A phenylalanine set in a helix, with methionines just beyond it and charged residues alongside, marked the binding site on the target, a DUF433 domain-containing protein from Planctomycetota.

The target sequence was: MTTKPTDNSAIELRTNRGGDLRAYVRGTRMRVQDIVIRHQRLGDTAEQIALDQESVSLAQVHAALAYYFENPEAIQKMIREDEEFTARMMSTDLPIAGSPPSHPV

The starting design, a 73-residue minibinder, was: MKEKELEKELKKEAEDIIKILAKKLGISPKELKKIISKGFLKDFKNNPEKVVSKVKDNIDLLIWALAKKLKNQ

The two are predicted to dock like this:
């Protein structure tokens, strides 16, 4: 038997198509980092996020935020990896729009 | 699936992604390909599954960044 503490959690870790480990709302394609960006960067409330995202409930949004606050460095690393990818695609050395790195996520 | 078959499918998937991005940006696929960097091509050659995954997972961020790059032309 595995000793993983999170078998019944609303959040699951999965390896995506590209081989990267990411945190998801269980049973959905919604990543914890997507919710974190909307909440922390854009200032959306959990209620607004749930209204905009038909695939997740308000309870699941709160679970994702709780997971982030328990694992901030892991989620911040996942966000940085995707932002660095986007910057490389643009053929410039400039940060993406100068906006995303200004948040203390 | 054989490596050549997988590579052919990934190339088609990349072309479909280019069409989607170009449509959302209001430009032609040819114009979009001009602004895609050598860094993208290098990453695609080295790890095509990761590139496709990251593009699909981050399409809104990419559209925003590409739109900003177009304004700076």
């Amino acid at each position: 038997m595995t000793t993983k503490p999170t078998d019944n959690s609303a959040i699951e870790l999965r390896t995506n198509r590209g081989g990267d480990l990411r945190a998801y709302v269980r049973g959905t394609r919604m990543r914890v980092q997507d919710i974190v960006i909307r909440h922390q960067r854009l200032g959306d409330t959990a209620e607004q996020i749930a209204l905009d995202q038909e695939s997740v409930s308000l309870a699941q949004v709160h679970a994702a935020l709780a997971y982030y606050f328990e694992n901030p460095e892991a989620i911040q690393k996942m966000i940085r990896e995707d932002e660095e990818f986007t910057a490389r695609m643009m053929s410039t050395d400039l940060p993406i729009a100068g906006s995303p790195p200004s948040h203390p996520v | 699936m054989k490596e050549k078959e997988l590579e052919k499918e990934l190339k088609k998937e990349a072309e479909d992604i280019i069409k989607i991005l170009a449509k959302k940006l209001g430009i032609s696929p040819k114009e979009l390909k001009k602004i895609i960097s050598k860094g993208f091509l290098k990453d695609f050659k080295n790890n095509p599954e990761k590139v496709v995954s990251k593009v699909k997972d981050n399409i809104d961020l990419l559209i925003w960044a590409l739109a900003k790059k177009l304004k700076n032309q």

Every structure here was computed, and every verdict on binding came from a prediction about the interface, not from a measurement.

That phenylalanine, F85, formed a nonpolar patch with the target's T86, M89 and M90. The binder's fourth helix lay along it, while I36, in a binder loop, and F40, in the third helix, met the target's M89. Nearby, the binder's E13, D43 and K54 formed salt bridges. Each step mutated the current lead, initially the starting design.

The first step combined I36A, E49L, S53N and L61Y, and predicted affinity fell sharply. The variant could not be placed reliably on the target. Alanine shortened a side chain that had touched the target's M89, and asparagine replaced a serine hydrogen-bonded to the target's N16 and G18 backbone. No single mutation could be blamed, and all were discarded.

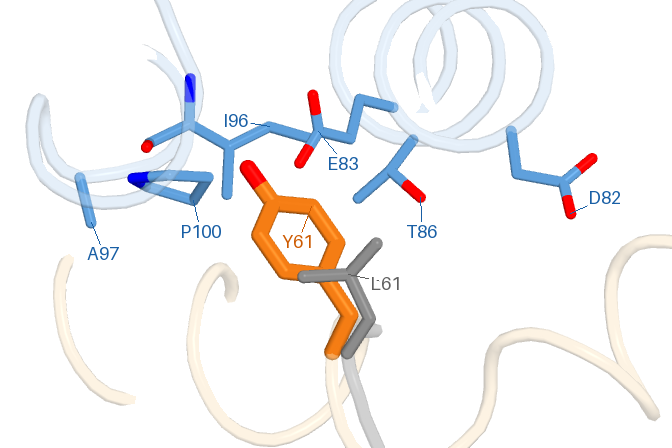
L61Y is laid onto the earlier pose near the target's E83 and T86, with the old side chain gray, the new one orange and target residues blue. The close-ups each come from a single predicted structure, whose polar contacts are dashed; the text follows the consensus of the predictions, so the two can differ.

L61Y with L62I was computed to be strongly favorable, and this pair became the current lead. In the fourth helix, tyrosine kept the leucine's contacts with the target's E83 and T86, while isoleucine stayed against T86 and M89 but left F85. A broad ring with a polar tip may suit that partly charged surface, although this step could not divide the credit.

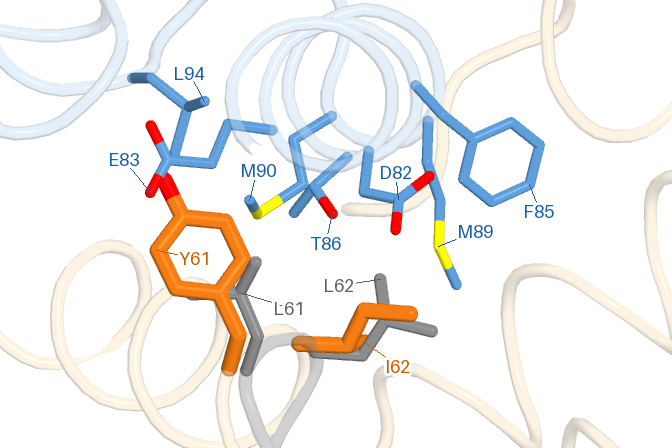
L61Y and L62I are shown with the target's E83, F85, T86 and M89.

With K54R, predicted affinity fell, so lysine stayed. The lysine had lain across the target's F85 and bridged its D20 and D82, despite the nearby positive charge of its R22. Arginine kept all of this except the D82 salt bridge, suggesting that the shape of the charged group mattered as well as its sign.

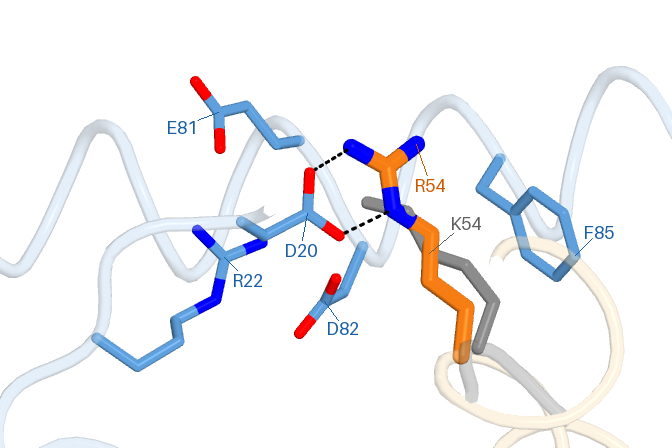
K54R is shown among the target's D20, R22, D82 and F85.

K54N together with I62F proved strongly unfavorable in the computation and was dropped. Neutral asparagine traded the salt bridges for a hydrogen bond to the target's D82. Phenylalanine still met the target's T86 and M89, but the binder's I36, V55 and K69 lost nonpolar contacts, perhaps because the larger ring pushed the surfaces apart.

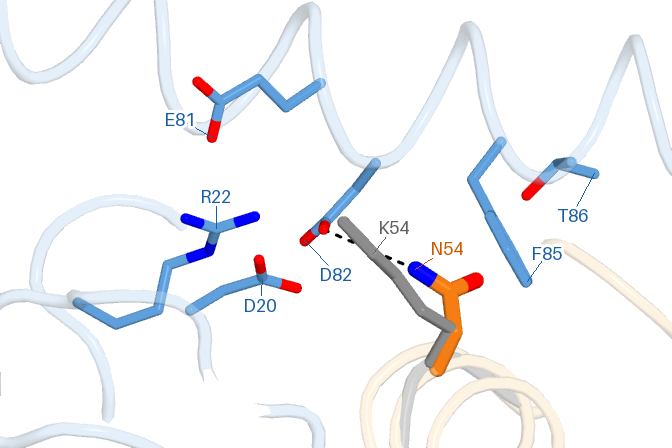
K54N is shown with the target's D20, D82 and F85.

Predicted affinity fell steeply with L66Y, which was also rejected. Tyrosine touched the target's M90 as leucine had, but the binder's A65 and K69 lost hold of that methionine, and its I36 came away from M89. The ring was probably too bulky for this part of the fourth helix.

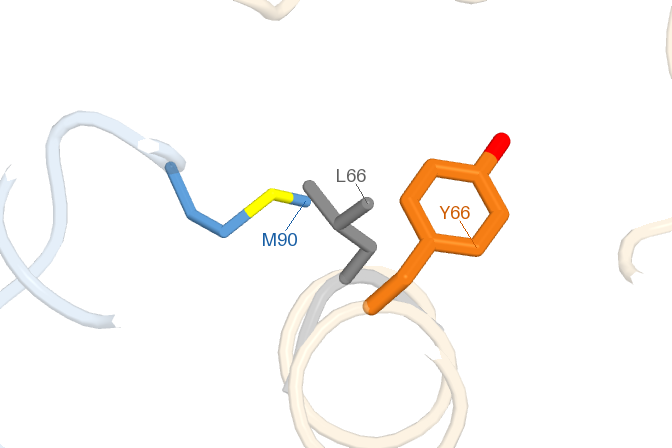
L66Y is shown beside the target's M90.

Next came I36L, which raised predicted affinity and joined the current lead. Both residues rested against the target's M89 from the binder's loop, so the contacts alone did not explain the gain. Leucine branches farther from the backbone and may simply have fitted better.

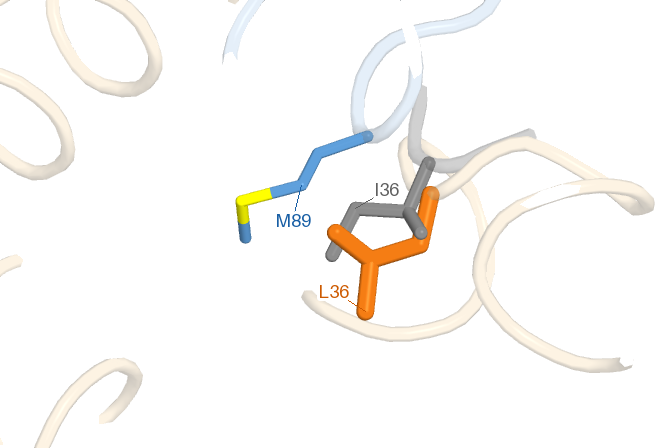
I36L is shown beside the target's M89.

The pair E13K and E49W was computed to be unfavorable and was not kept. Reversing the charge in the first helix removed a salt bridge to the target's R17. Tryptophan touched that arginine as glutamate had, but the binder's V52 and S53 no longer lay against it. Either the lost attraction or the added bulk could have been responsible.

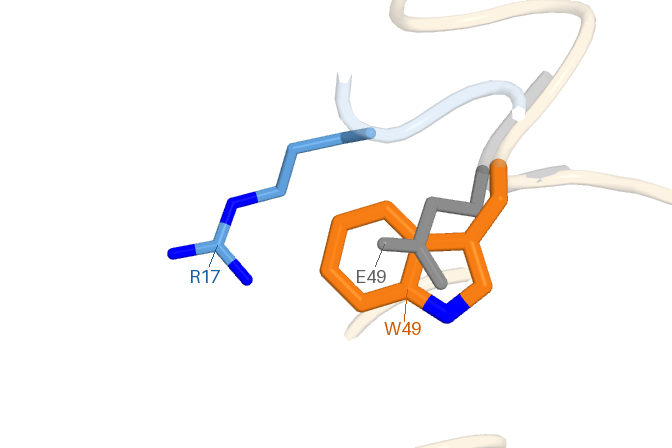
E49W is shown beside the target's R17.

K69Q left predicted affinity essentially unchanged, and the current lead stood. Near the end of the fourth helix, glutamine leaned on the target's M90 just as lysine had, and a backbone hydrogen bond appeared between the binder's I35 and the target's S91. The charge at position 69 seemed dispensable.

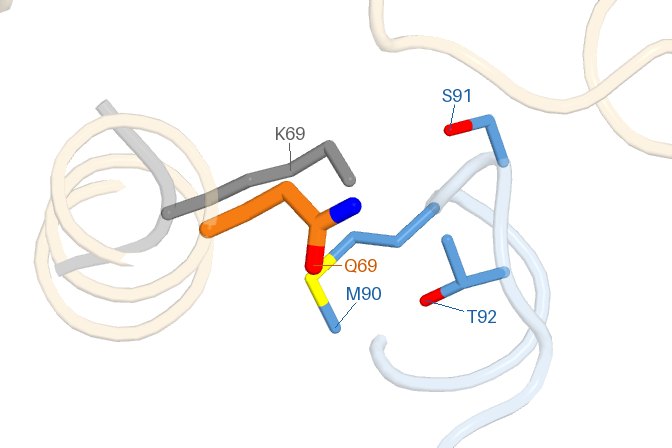
K69Q is shown with the target's M90, S91 and T92.

When F40D was paired with K69R, predicted affinity fell heavily. No dependable pose emerged, and both were abandoned. The binder's F40 had covered the target's F85 and M89, where a charged aspartate would be costly to bury. That made F40D the likelier cause, though arginine's effect was not isolated.

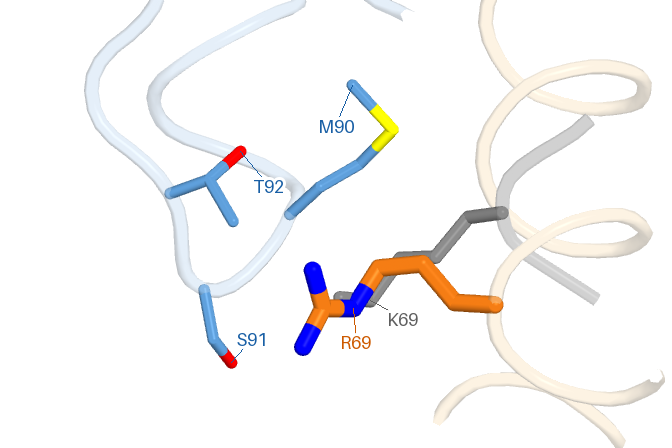
K69R is laid onto the earlier pose near the target's M90, S91 and T92.

L66M was computed to be about neutral, so leucine remained. Methionine kept the contact with the target's M90. The same I35 backbone bond appeared, while the binder's V52 and A65 slipped off the target's R17 and M90, respectively. A flexible chain apparently fitted where tyrosine's rigid ring had not.

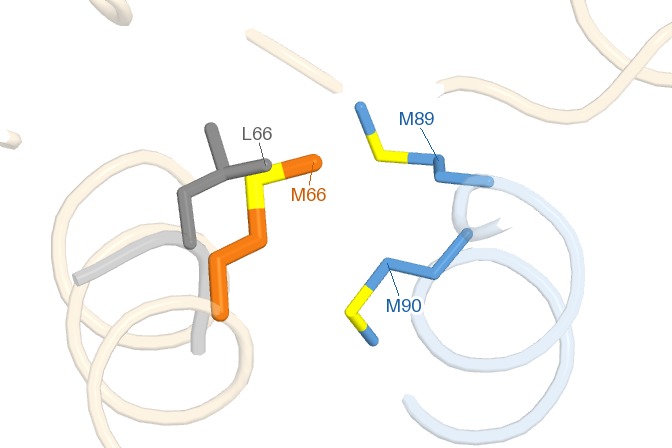
L66M is shown with the target's M89 and M90.

Y61D lowered predicted affinity and was set aside. Tyrosine had rested on the target's E83 and T86, whereas aspartate made no lasting contact, and the binder's N58 lost its hydrogen bond to the target's D82. A short, negative side chain was probably ill suited to this acidic stretch.

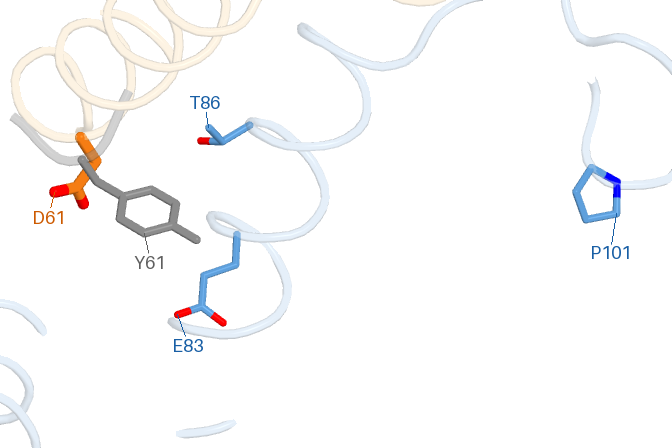
Y61D is shown near the target's E83 and T86.

Combining K54R with Y61L was computed to be very unfavorable, and neither was retained. Arginine again missed the target's D82, while leucine still reached its E83 and T86. The fall exceeded that of K54R alone, suggesting that tyrosine contributed more than leucine, although the current lead had gained I36L between those comparisons.

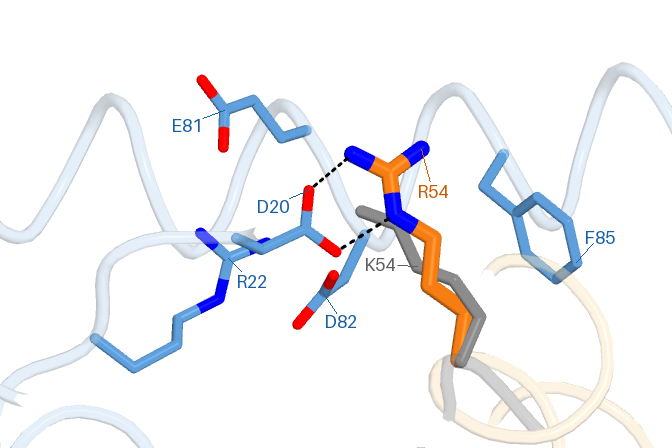
K54R is shown with the target's D20, R22, D82 and F85.

F40G brought a large fall in predicted affinity, so phenylalanine was kept. Glycine made a backbone hydrogen bond to the target's M89 but left no side chain to cover F85 and M89. Made alone, this mutation pointed to the ring's importance, though glycine may also have loosened the third helix.

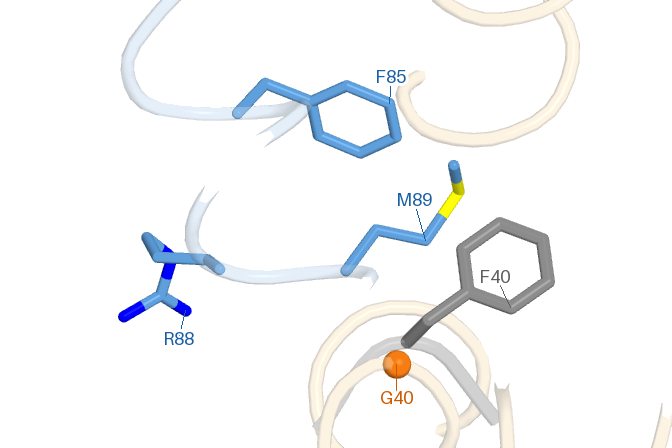
F40G is shown with the target's F85, R88 and M89.

For S37Q with D43W, the computed effect was unfavorable, and the pair went no further. In the loop, glutamine lost serine's hydrogen bond to the backbone of the target's R88, while gaining contact with M90. In the third helix, tryptophan exchanged a salt bridge with R88 for contact with the target's F85. The new contacts apparently did not repay the losses.

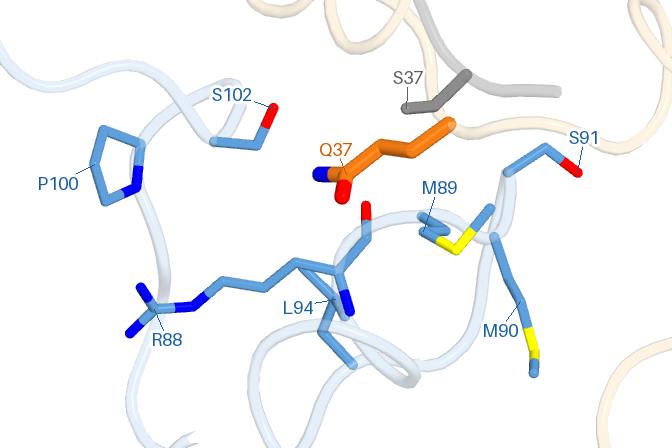
S37Q is shown with the target's R88, M89, M90 and S91.

Predicted affinity rose with K69F, which entered the current lead. Phenylalanine lay against the target's M90, as lysine had, although the binder's A65 lost contact there. Aromatic rings pair well with methionine, which could explain why this mutation helped where glutamine had made no difference.

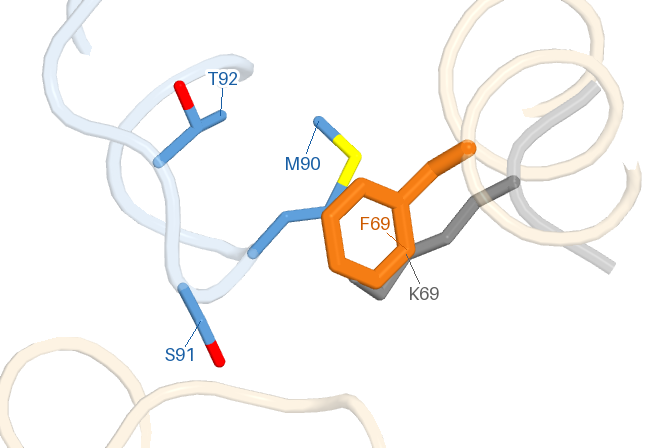
K69F is shown with the target's M90, S91 and T92.

K54G and D57N together were computed to be highly unfavorable. The variant had no trustworthy pose and was discarded. Glycine removed the side chain that had reached the target's D20, D82 and F85, and may have weakened the helix. The binder's D57 had bonded to the target's R31 through a backbone contact, but its own share of the loss was unknown.

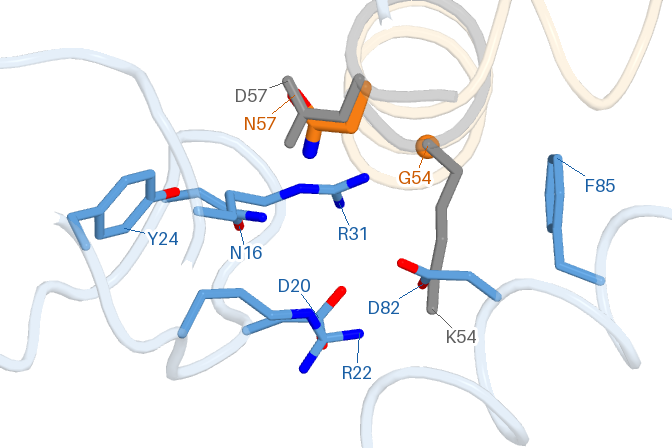
D57N and K54G are laid onto the earlier pose near the target's D20, R31, D82 and F85.

With D43Q, F44M, E49I and V52I, predicted affinity rose, and all were carried forward. Glutamine gave up the salt bridge to the target's R88 and only grazed F85, while position 44 made no sustained contact before or after. I49 lay against the target's R17, and I52 merely brushed it, as their predecessors had. The binder's A65 regained the target's M90, and its W64 left the target's P100. These shifts did not clearly explain the gain, and no mutation could be singled out.

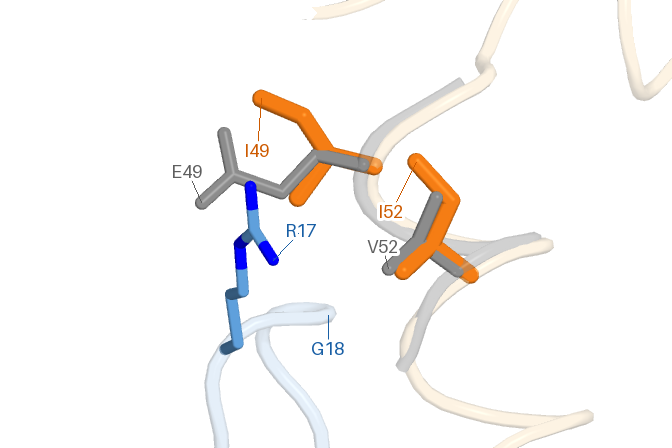
E49I and V52I are shown with the target's R17 and G18.

That variant was the best overall, with a confidently modelled interface and predicted affinity far above the start. It carried I36L, D43Q, F44M, E49I, V52I, L61Y, L62I and K69F.

Its sequence was: MKEKELEKELKKEAEDIIKILAKKLGISPKELKKILSKGFLKQMKNNPIKVISKVKDNIDYIIWALAKFLKNQ

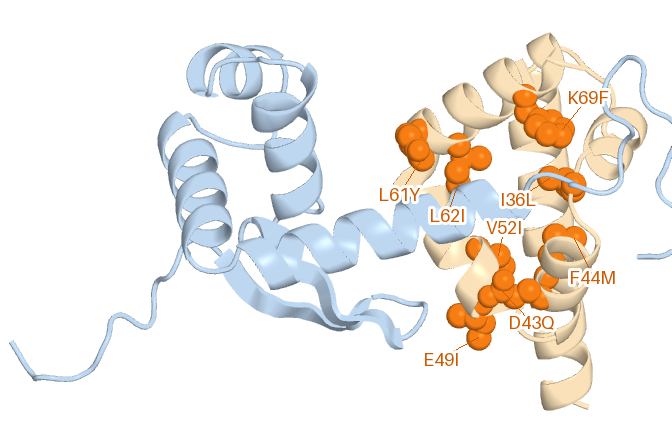
The final complex is shown with the target pale blue, the binder pale orange and the side chains that differ from the start as orange spheres.

Above all, the predictions favored well-fitted nonpolar cover for the target's F85, T86, M89 and M90. On the binder, that meant phenylalanine at 40 and 69, leucine at 36, leucine or methionine at 66, and isoleucine at 62 alongside tyrosine at 61. They also favored lysine at 54, reaching the target's D20 and D82. The binder's E13, paired with the target's R17, and its S37, bonded to the R88 backbone, seemed worth keeping, though neither was changed alone. The salt bridge from position 43 appeared expendable.

The predictions disfavored removing the ring at 40, placing tyrosine at 66 or aspartate at 61, and replacing lysine at 54 even with arginine. Phenylalanine at 62 and tryptophan at 43 or 49 remained suspect, having appeared only in unfavorable combinations.